Recognizing the side of an exposed helix is a problem of mixed chemistry. At this site on the bacterial endodeoxyribonuclease RusA, phenylalanine, valine and leucine side chains lie among acidic and basic ones, so a binder has to cover nonpolar surface without stranding the neighboring charges away from water.

The target sequence is: MTVESLKIVLTGETPSKKNSRVVDRRTGRTFPSAAFRKWHDEKVFEALTNCRGGIPQPPLKIRFVFTHGDLRRRDSDNQASSVLDLLVDTKIIPDDGWNVVRNIEIANGYEKGKPSVSVEISAAE

The starting design, a 74-residue minibinder, is: SNLERLRRLDSLLDQNRYKDFVDYLESVMGYFRGWTDEQKRYIVKIFRKLQRRGEFAALRKGAGYIRQAVLANQ

Modelled complex:
């Protein structure tokens, strides 16, 4: 039985995966920072605790609502990428390519000192 | 019962028996509802990583999330 939508709420400010990477100057390759990896490992448990059952059949629409805890500048697409990575790694979604994730919506809000991200996964169209 | 399984998991943590905790969790994970088999394997994998790296505070925090989820599915 497929679920019509799945909603997950993750506490805290989502780090930017892109801006949290360390560059090896000799090769140009990048890898995640220790801080990003710690965030990722902690949020695995939070995501799976709030995840019950499966997802709708792909293709999917994913709506992100980032609630920021401060007014610092952030690139919304970088934060969404970090959460997509988490969704793939936890097996909540099978892949983040456009054949699976057809539509992405990003909204931003603000609550001083109370950052979070709300993730809603539903069937596209 | 899943309540007995949770009590045993908590007891192992109270005794600082982290390897035994992960071993027992792996053995009983199949009884817990709310996750796919792939997700269950991933959860155990993360606990094993934390146990092997000696990250016991993070392991205990993860155990709290598991308890929370299992109780919610009673």
């Amino acid at each position: 039985m497929t679920v019509e939508s799945l909603k997950i709420v993750l506490t805290g400010e989502t780090p930017s995966k892109k801006n949290s990477r360390v560059v090896d100057r000799r090769t140009g390759r990048t890898f995640p920072s220790a801080a990003f990896r710690k965030w990722h490992d902690e949020k695995v448990f939070e995501a799976l605790t709030n995840c019950r059952g499966g997802i709708p059949q792909p293709p999917l629409k994913i709506r992100f609502v980032f609630t920021h805890g401060d007014l610092r500048r952030r690139d919304s697409d970088n934060q969404a990428s970090s959460v997509l990575d988490l969704l793939v790694d936890t097996k909540i979604i099978p892949d983040d390519g456009w054949n699976v994730v057809r539509n992405i919506e990003i909204a931003n809000g603000y609550e001083k000192g109370k950052p979070s991200v709300s993730v809603e996964i539903s069937a596209a169209e | 019962s899943n309540l007995e399984r949770l009590r045993r998991l908590d007891s192992l943590l109270d005794q600082n028996r982290y390897k035994d905790f992960v071993d027992y969790l792996e053995s009983v994970m199949g009884y817990f509802r709310g996750w796919t088999d792939e997700q269950k394997r991933y959860i155990v994998k993360i606990f094993r990583k934390l146990q092997r790296r000696g990250e016991f505070a993070a392991l205990r925090k993860g155990a709290g999330y598991i308890r929370q989820a299992v109780l919610a599915n009673q």

All structures and outcomes here are computational predictions, and none has been tested by experiment.

At the start, the binder's third helix lays I46, F47 and L50 against target F45, Q39 and I43 against target L48, and Y42 against target V44, D89 and T90. Binder W35, in a loop, also meets target L48, while Y65 reaches target F45 from the fourth helix. Binder K49 and K61 form salt bridges with target D41 and E42. Each trial makes changes to the template, meaning the best design so far, and is judged against it.

Trial 1 combines N16D and Q51E, and the variant is predicted to bind worse. Neither binder N16, in a loop, nor Q51, in the third helix, has a steady contact with the target, yet the variant cannot be placed on it with confidence. Added negative charge may play a part, but the contacts offer no explanation.

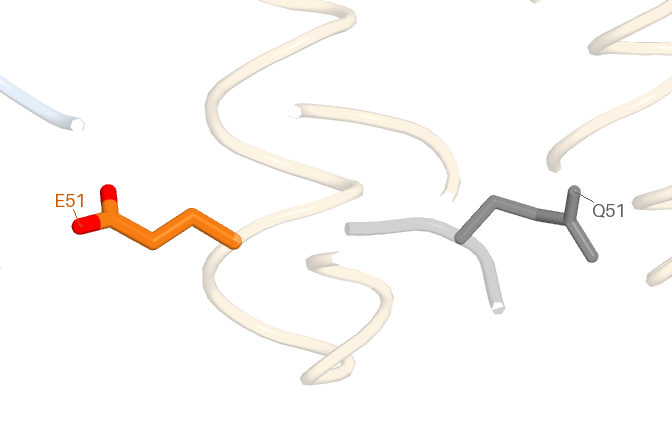
Q51E is overlaid on the template's pose, old side chain gray and new one orange, with no target residue (blue in these close-ups) near enough to draw. Only one of the repeated predictions is pictured each time, with dashes for its possible hydrogen bonds; the text counts only contacts that most of the models share.

Trial 2 introduces L50M, A69L and A72R, leaving predicted binding about the same. Methionine only grazes target F45, where leucine rested against it, and binder L69 finds no steady partner. Binder R72 hydrogen-bonds to the backbone of target T49 but lies against the similarly charged target R52. Elsewhere, binder I46 reaches target D41 and Y65 loses its backbone hydrogen bond to target T49. Gains and losses plausibly cancel, and the template stays.

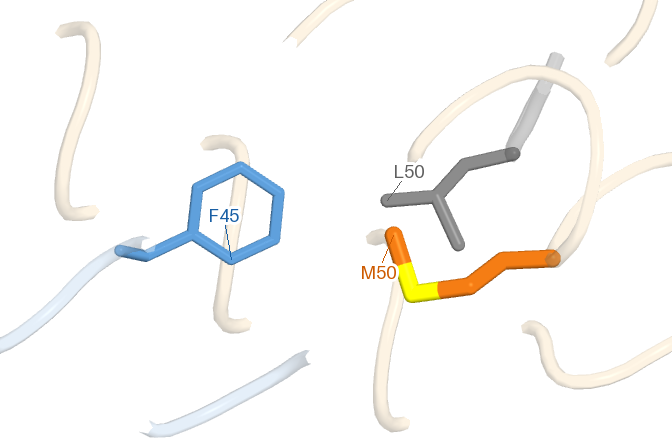
L50M is shown beside target F45.

With N16G, L50Y and A63W, trial 3 is predicted to bind better. The tyrosine at binder position 50 spans target D41 and F45, whereas leucine reached only F45. Binder I46 now meets target V44 and I66 meets target F45, although Y65 gives up its backbone hydrogen bond to target T49. Broader coverage of the helix is a likely reason, but G16 and W63, which make no steady target contact, could act through the binder's fold. All three changes enter the template.

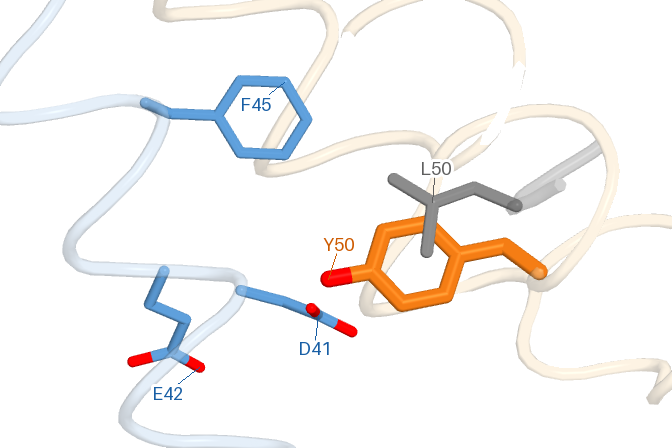
L50Y is shown with target D41, E42 and F45.

Trial 4 makes Q39D and F47Y, and predicted binding is far worse. In the template, Q39 lies against target L48 and K91 and hydrogen-bonds to the backbone of target T90, while F47 touches target F45. The variant has no reliable placement. Aspartate is shorter than glutamine and cannot donate a hydrogen bond, and tyrosine brings a hydroxyl to a nonpolar contact, so either could be responsible.

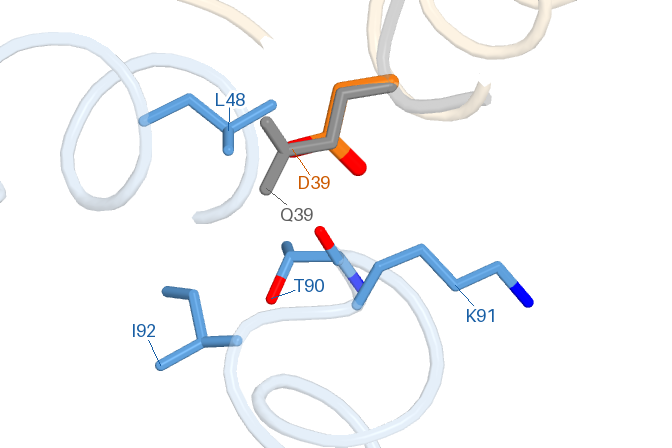
Q39D is overlaid on the template's pose, among target L48, T90, K91 and I92.

Trial 5, carrying F47I, I66H and A69H, is predicted to bind far worse. Binder F47 and I66 both lean on target F45 in the template, and A69 sits against target T49. After the changes, the binding arrangement is uncertain. Removing an aromatic ring and adding polar histidines probably spoils the nonpolar surroundings of target F45.

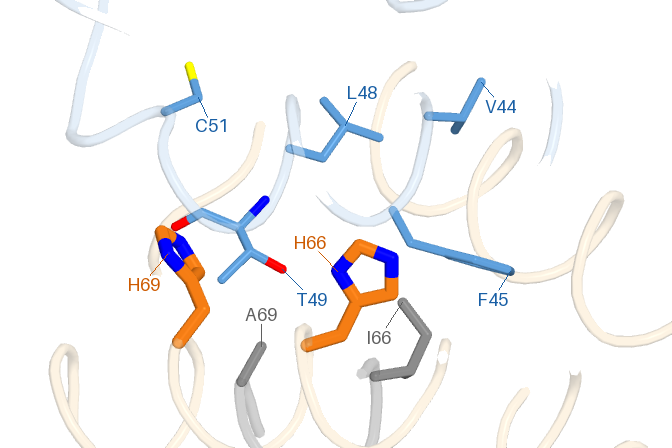
A69H and I66H appear with target V44, F45, L48, T49 and C51.

In trial 6, I46M and Y50F give a design predicted to bind far better. Methionine keeps isoleucine's contacts with target V44 and F45 and extends to D41, perhaps because an unbranched chain can follow the helix surface. Phenylalanine covers target D41 and F45 as tyrosine did, with no hydroxyl to accommodate. Binder Q39 also gains a hydrogen bond to the backbone of target K91, and Y42 reaches target L48. The two changes share the credit and are carried forward.

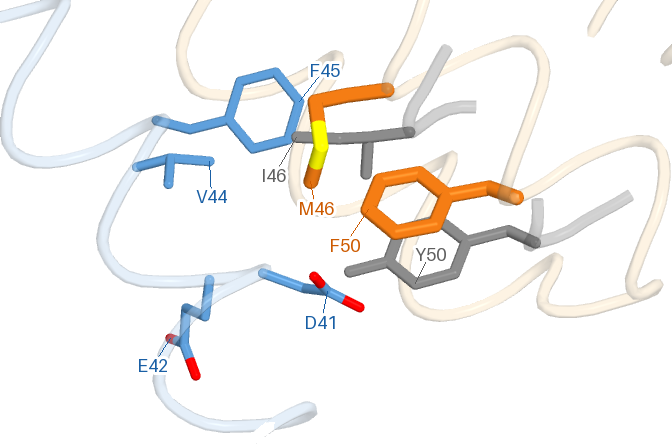
I46M and Y50F are shown with target D41, E42, V44 and F45.

Trial 7 tests M46L, Y65F and I66L, and the prediction is far worse binding. Binder L46 no longer reaches target D41, F65 keeps target F45 but trades E46 for T49, and L66 loses touch with target F45. Binder Y42 also parts from target L48. Each change looks conservative, which suggests that side-chain shape matters here as well as nonpolar character.

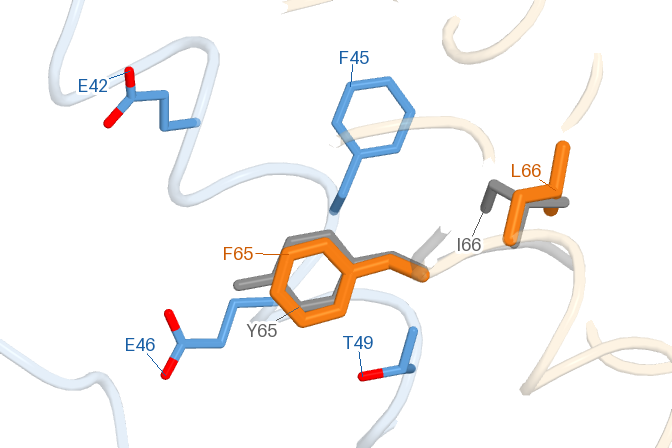
Y65F and I66L appear beside target E42, F45, E46 and T49.

E38D and M46F make up trial 8, which is predicted to bind far worse. The shorter D38 only brushes target K91, and binder K61 stops resting against target E42. F46 retains methionine's partners, target D41, V44 and F45. A rigid ring might fit them less comfortably, but its effect cannot be separated from the shortening at binder position 38.

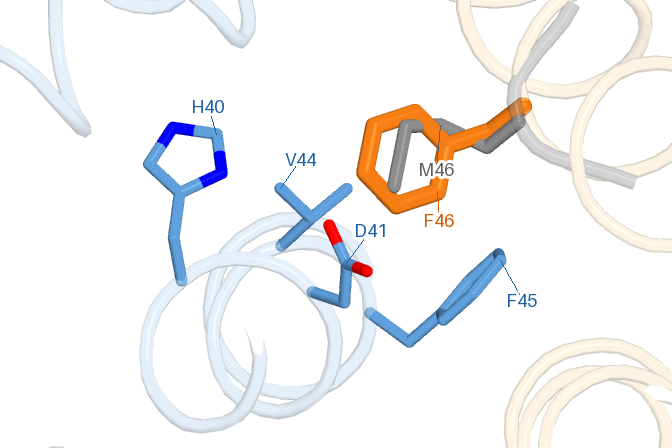
M46F is shown among target H40, D41, V44 and F45.

Trial 9 brings F47S, Y65Q and A69I, with far worse predicted binding. Serine hardly reaches target F45, and glutamine leaves target F45 and E46 for T49, which binder position 69 touches both before and after. Binder K61 loses its salt bridge with target E42, and Y42 its contact with target L48. Stripping aromatic rings from around target F45 is the likeliest cause.

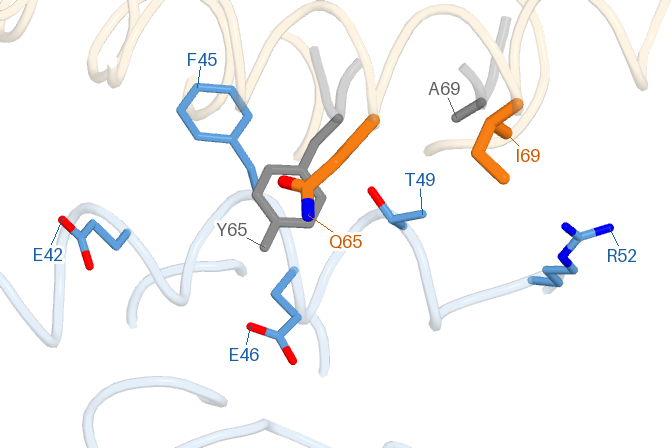
Y65Q and A69I are shown with target E42, F45, E46, T49 and R52.

Trial 10 pairs K49G with F50Y and is predicted to bind worse. Glycine removes the salt bridge to target D41 and generally makes a helix less stable. Tyrosine keeps the ring's contacts and adds a hydrogen bond to that aspartate, apparently without making up the difference. Binder Q39 also moves its hydrogen bond from the backbone of target K91 to that of T90, and Y42 leaves target L48.

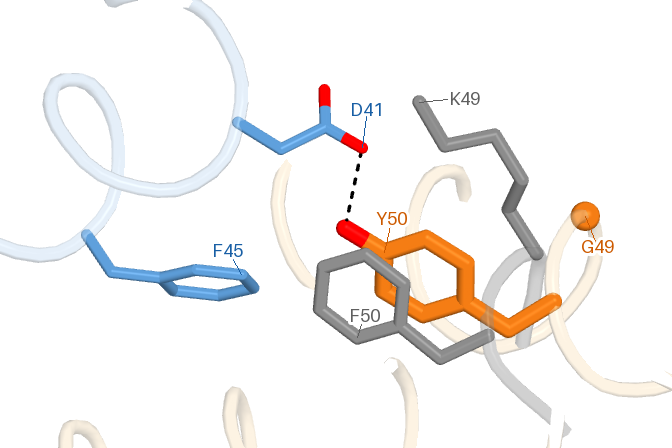
F50Y and K49G appear with target D41 and F45.

For R33W and Q39Y in trial 11, the modelled binding is far worse. Binder R33 has no steady target contact in the template, whereas Q39 fits against target L48 and bonds to the backbone of target K91. No dependable complex emerges for the variant. A bulky ring may not fit where glutamine does, though the new loop tryptophan could also interfere.

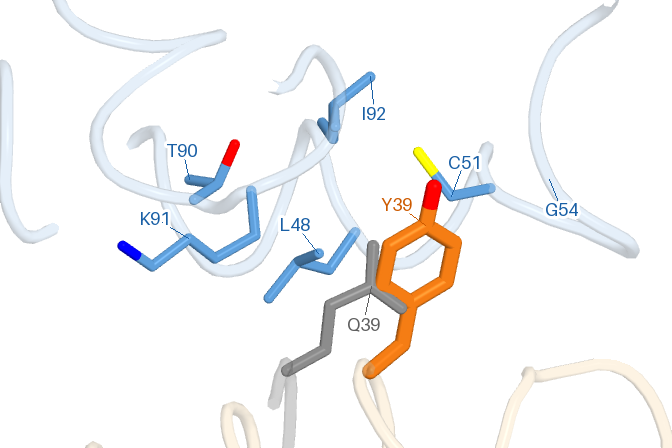
Q39Y is shown among target L48, C51, G54, T90, K91 and I92.

Trial 12 applies R5Y and E38Q, and the result is predicted to bind better. Binder position 5, in the first helix, has no steady target contact with either side chain, and Q38 lies against target K91 just as glutamate did. The contacts do not explain the gain, although it suggests that an acid is unnecessary beside this lysine. Both changes join the template.

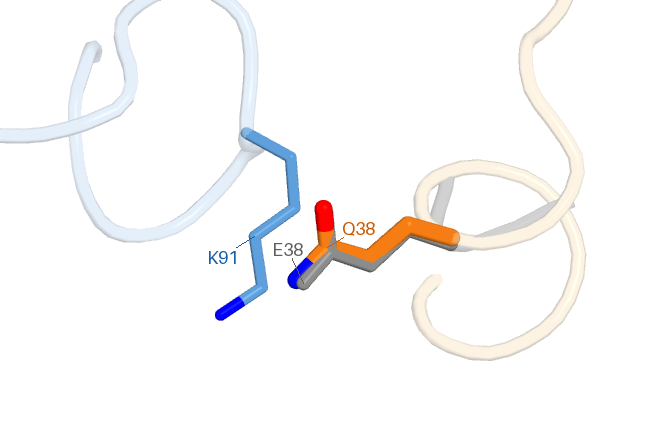
E38Q is shown next to target K91.

Trial 13, with Q38Y, A69Q and V70W, is expected to bind far worse. Y38 keeps target K91 and adds a hydrogen bond to the backbone of target D89. However, alanine's snug contact with target T49 and backbone hydrogen bond to target R52 fade to glancing touches, and W70 loses valine's faint contact with that arginine. Binder Q39 switches its hydrogen bond from target K91 to T90, and Y42 leaves target L48. The larger side chains may shift how the binder sits.

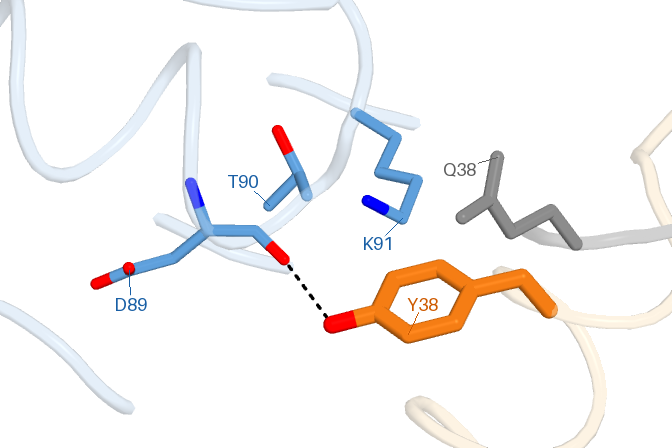
Q38Y appears with target D89, T90 and K91.

In trial 14, R53H and I66M make predicted binding far worse. Histidine removes a positive charge near target R37, methionine still touches target F45, binder Y65 reaches target T49, and N73 gains a hydrogen bond to target R52. Against these seemingly harmless or helpful shifts, binder Y42 loses target L48. The contacts account poorly for so large a drop.

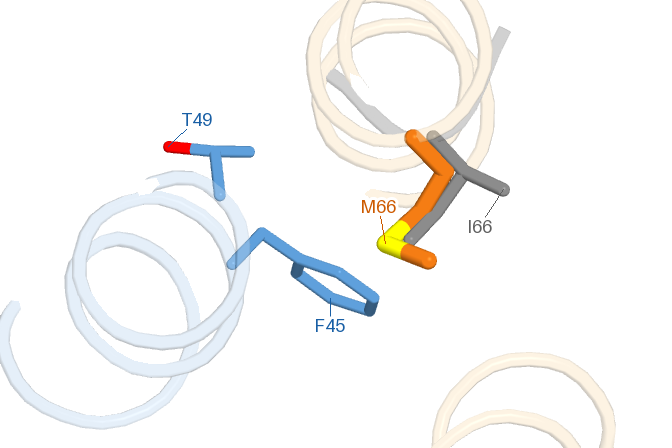
I66M is shown beside target F45 and T49.

Trial 15 installs I66F and A69Y and is predicted to bind worse. F66 spreads from target F45 onto L48 and T49, while Y69 keeps target T49 but lacks alanine's backbone hydrogen bond to target R52. Meanwhile, binder F47 loses target F45, M46 loses target D41, and Q39 loses its bond to target K91. Extra bulk on the fourth helix seems to gain contact at the third helix's expense.

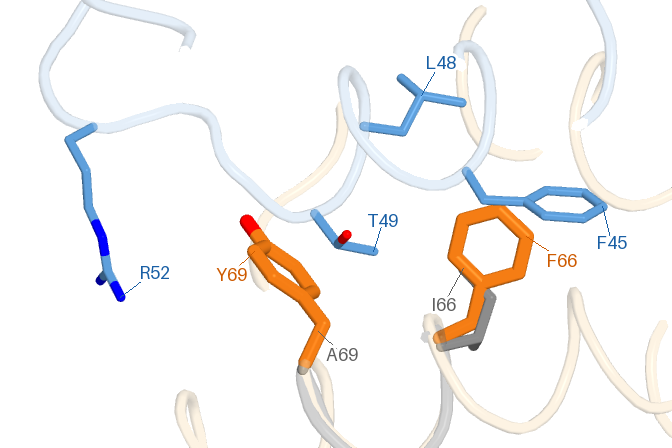
I66F and A69Y appear with target F45, L48, T49 and R52.

W35Q, Q38S and F50P, in trial 16, lead to far worse predicted binding. In the template, W35 hydrogen-bonds to the backbone of target L48 and covers target L48 and R52, Q38 meets target K91, and F50 covers target D41 and F45. The variant's position on the target is unresolved. Losing large rings could explain this, as could a proline disrupting the third helix.

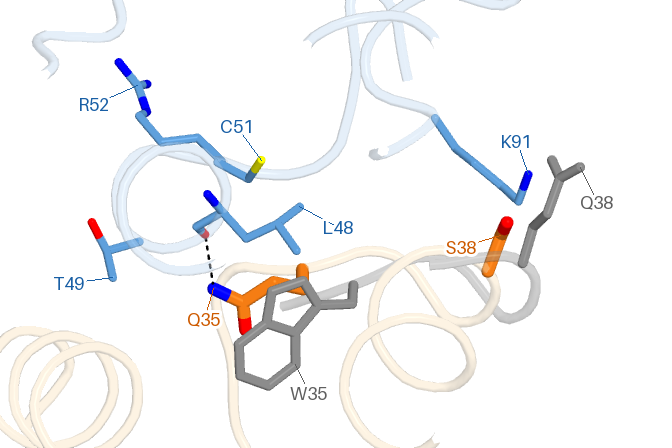
W35Q and Q38S are shown with target L48, T49, C51, R52 and K91.

Trial 17 combines I43K and V70A, and the design is predicted to bind far worse. Binder I43 rests on target L48 in the template, while V70 only skims target R52. The variant cannot be confidently positioned. Putting a charge against a leucine is the more plausible cause, though the two changes are not tested apart.

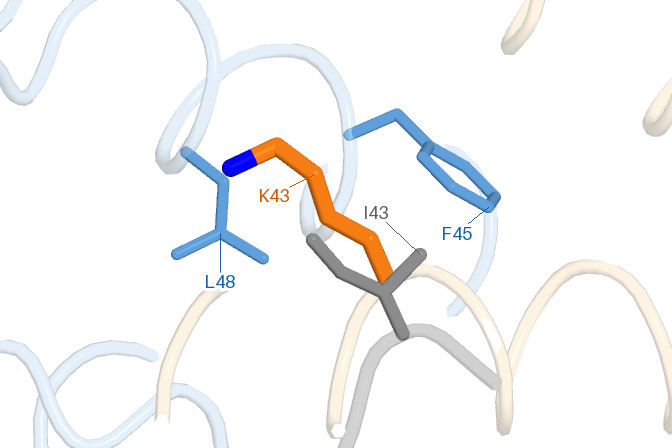
I43K is shown beside target F45 and L48.

The best design overall comes from trial 12. It carries R5Y, N16G, E38Q, I46M, L50F and A63W, has a confidently modelled interface, and is predicted to bind far better than the start.

Its sequence is: SNLEYLRRLDSLLDQGRYKDFVDYLESVMGYFRGWTDQQKRYIVKMFRKFQRRGEFAALRKGWGYIRQAVLANQ

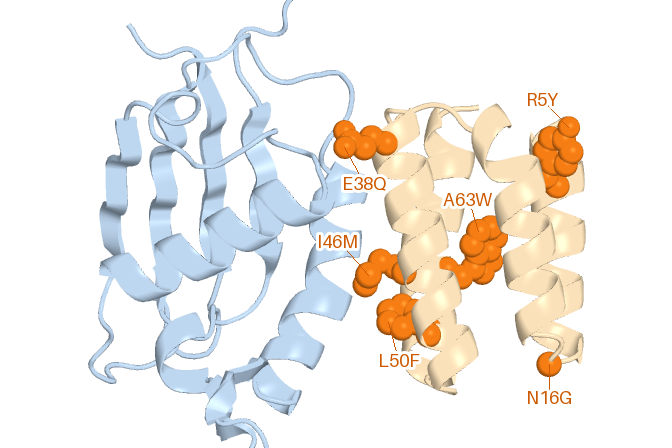
The whole final complex has the target in pale blue and the binder in pale orange, with side chains that differ from the start as orange spheres.

For this target, the predictions favor a closely fitted nonpolar cradle around target F45, built from flexible M46, aromatic F47, F50 and Y65, and branched I66. They favor covering target L48 with binder W35, Y42 and I43, alongside a glutamine at position 39 that can hydrogen-bond to the target backbone. At the edges, the preferred design has neutral Q38 against target K91, small A69 against target T49, and lysines at 49 and 61 paired with target D41 and E42.

Because the changes come in groups, each of these preferences is an inference. Together, the predictions argue against polar or charged replacements in the nonpolar patch, glycine or proline in the third helix, and extra bulk at binder positions 66 and 69. They also disfavor buying a new hydrogen bond or contact at the price of those already made around target F45 and L48.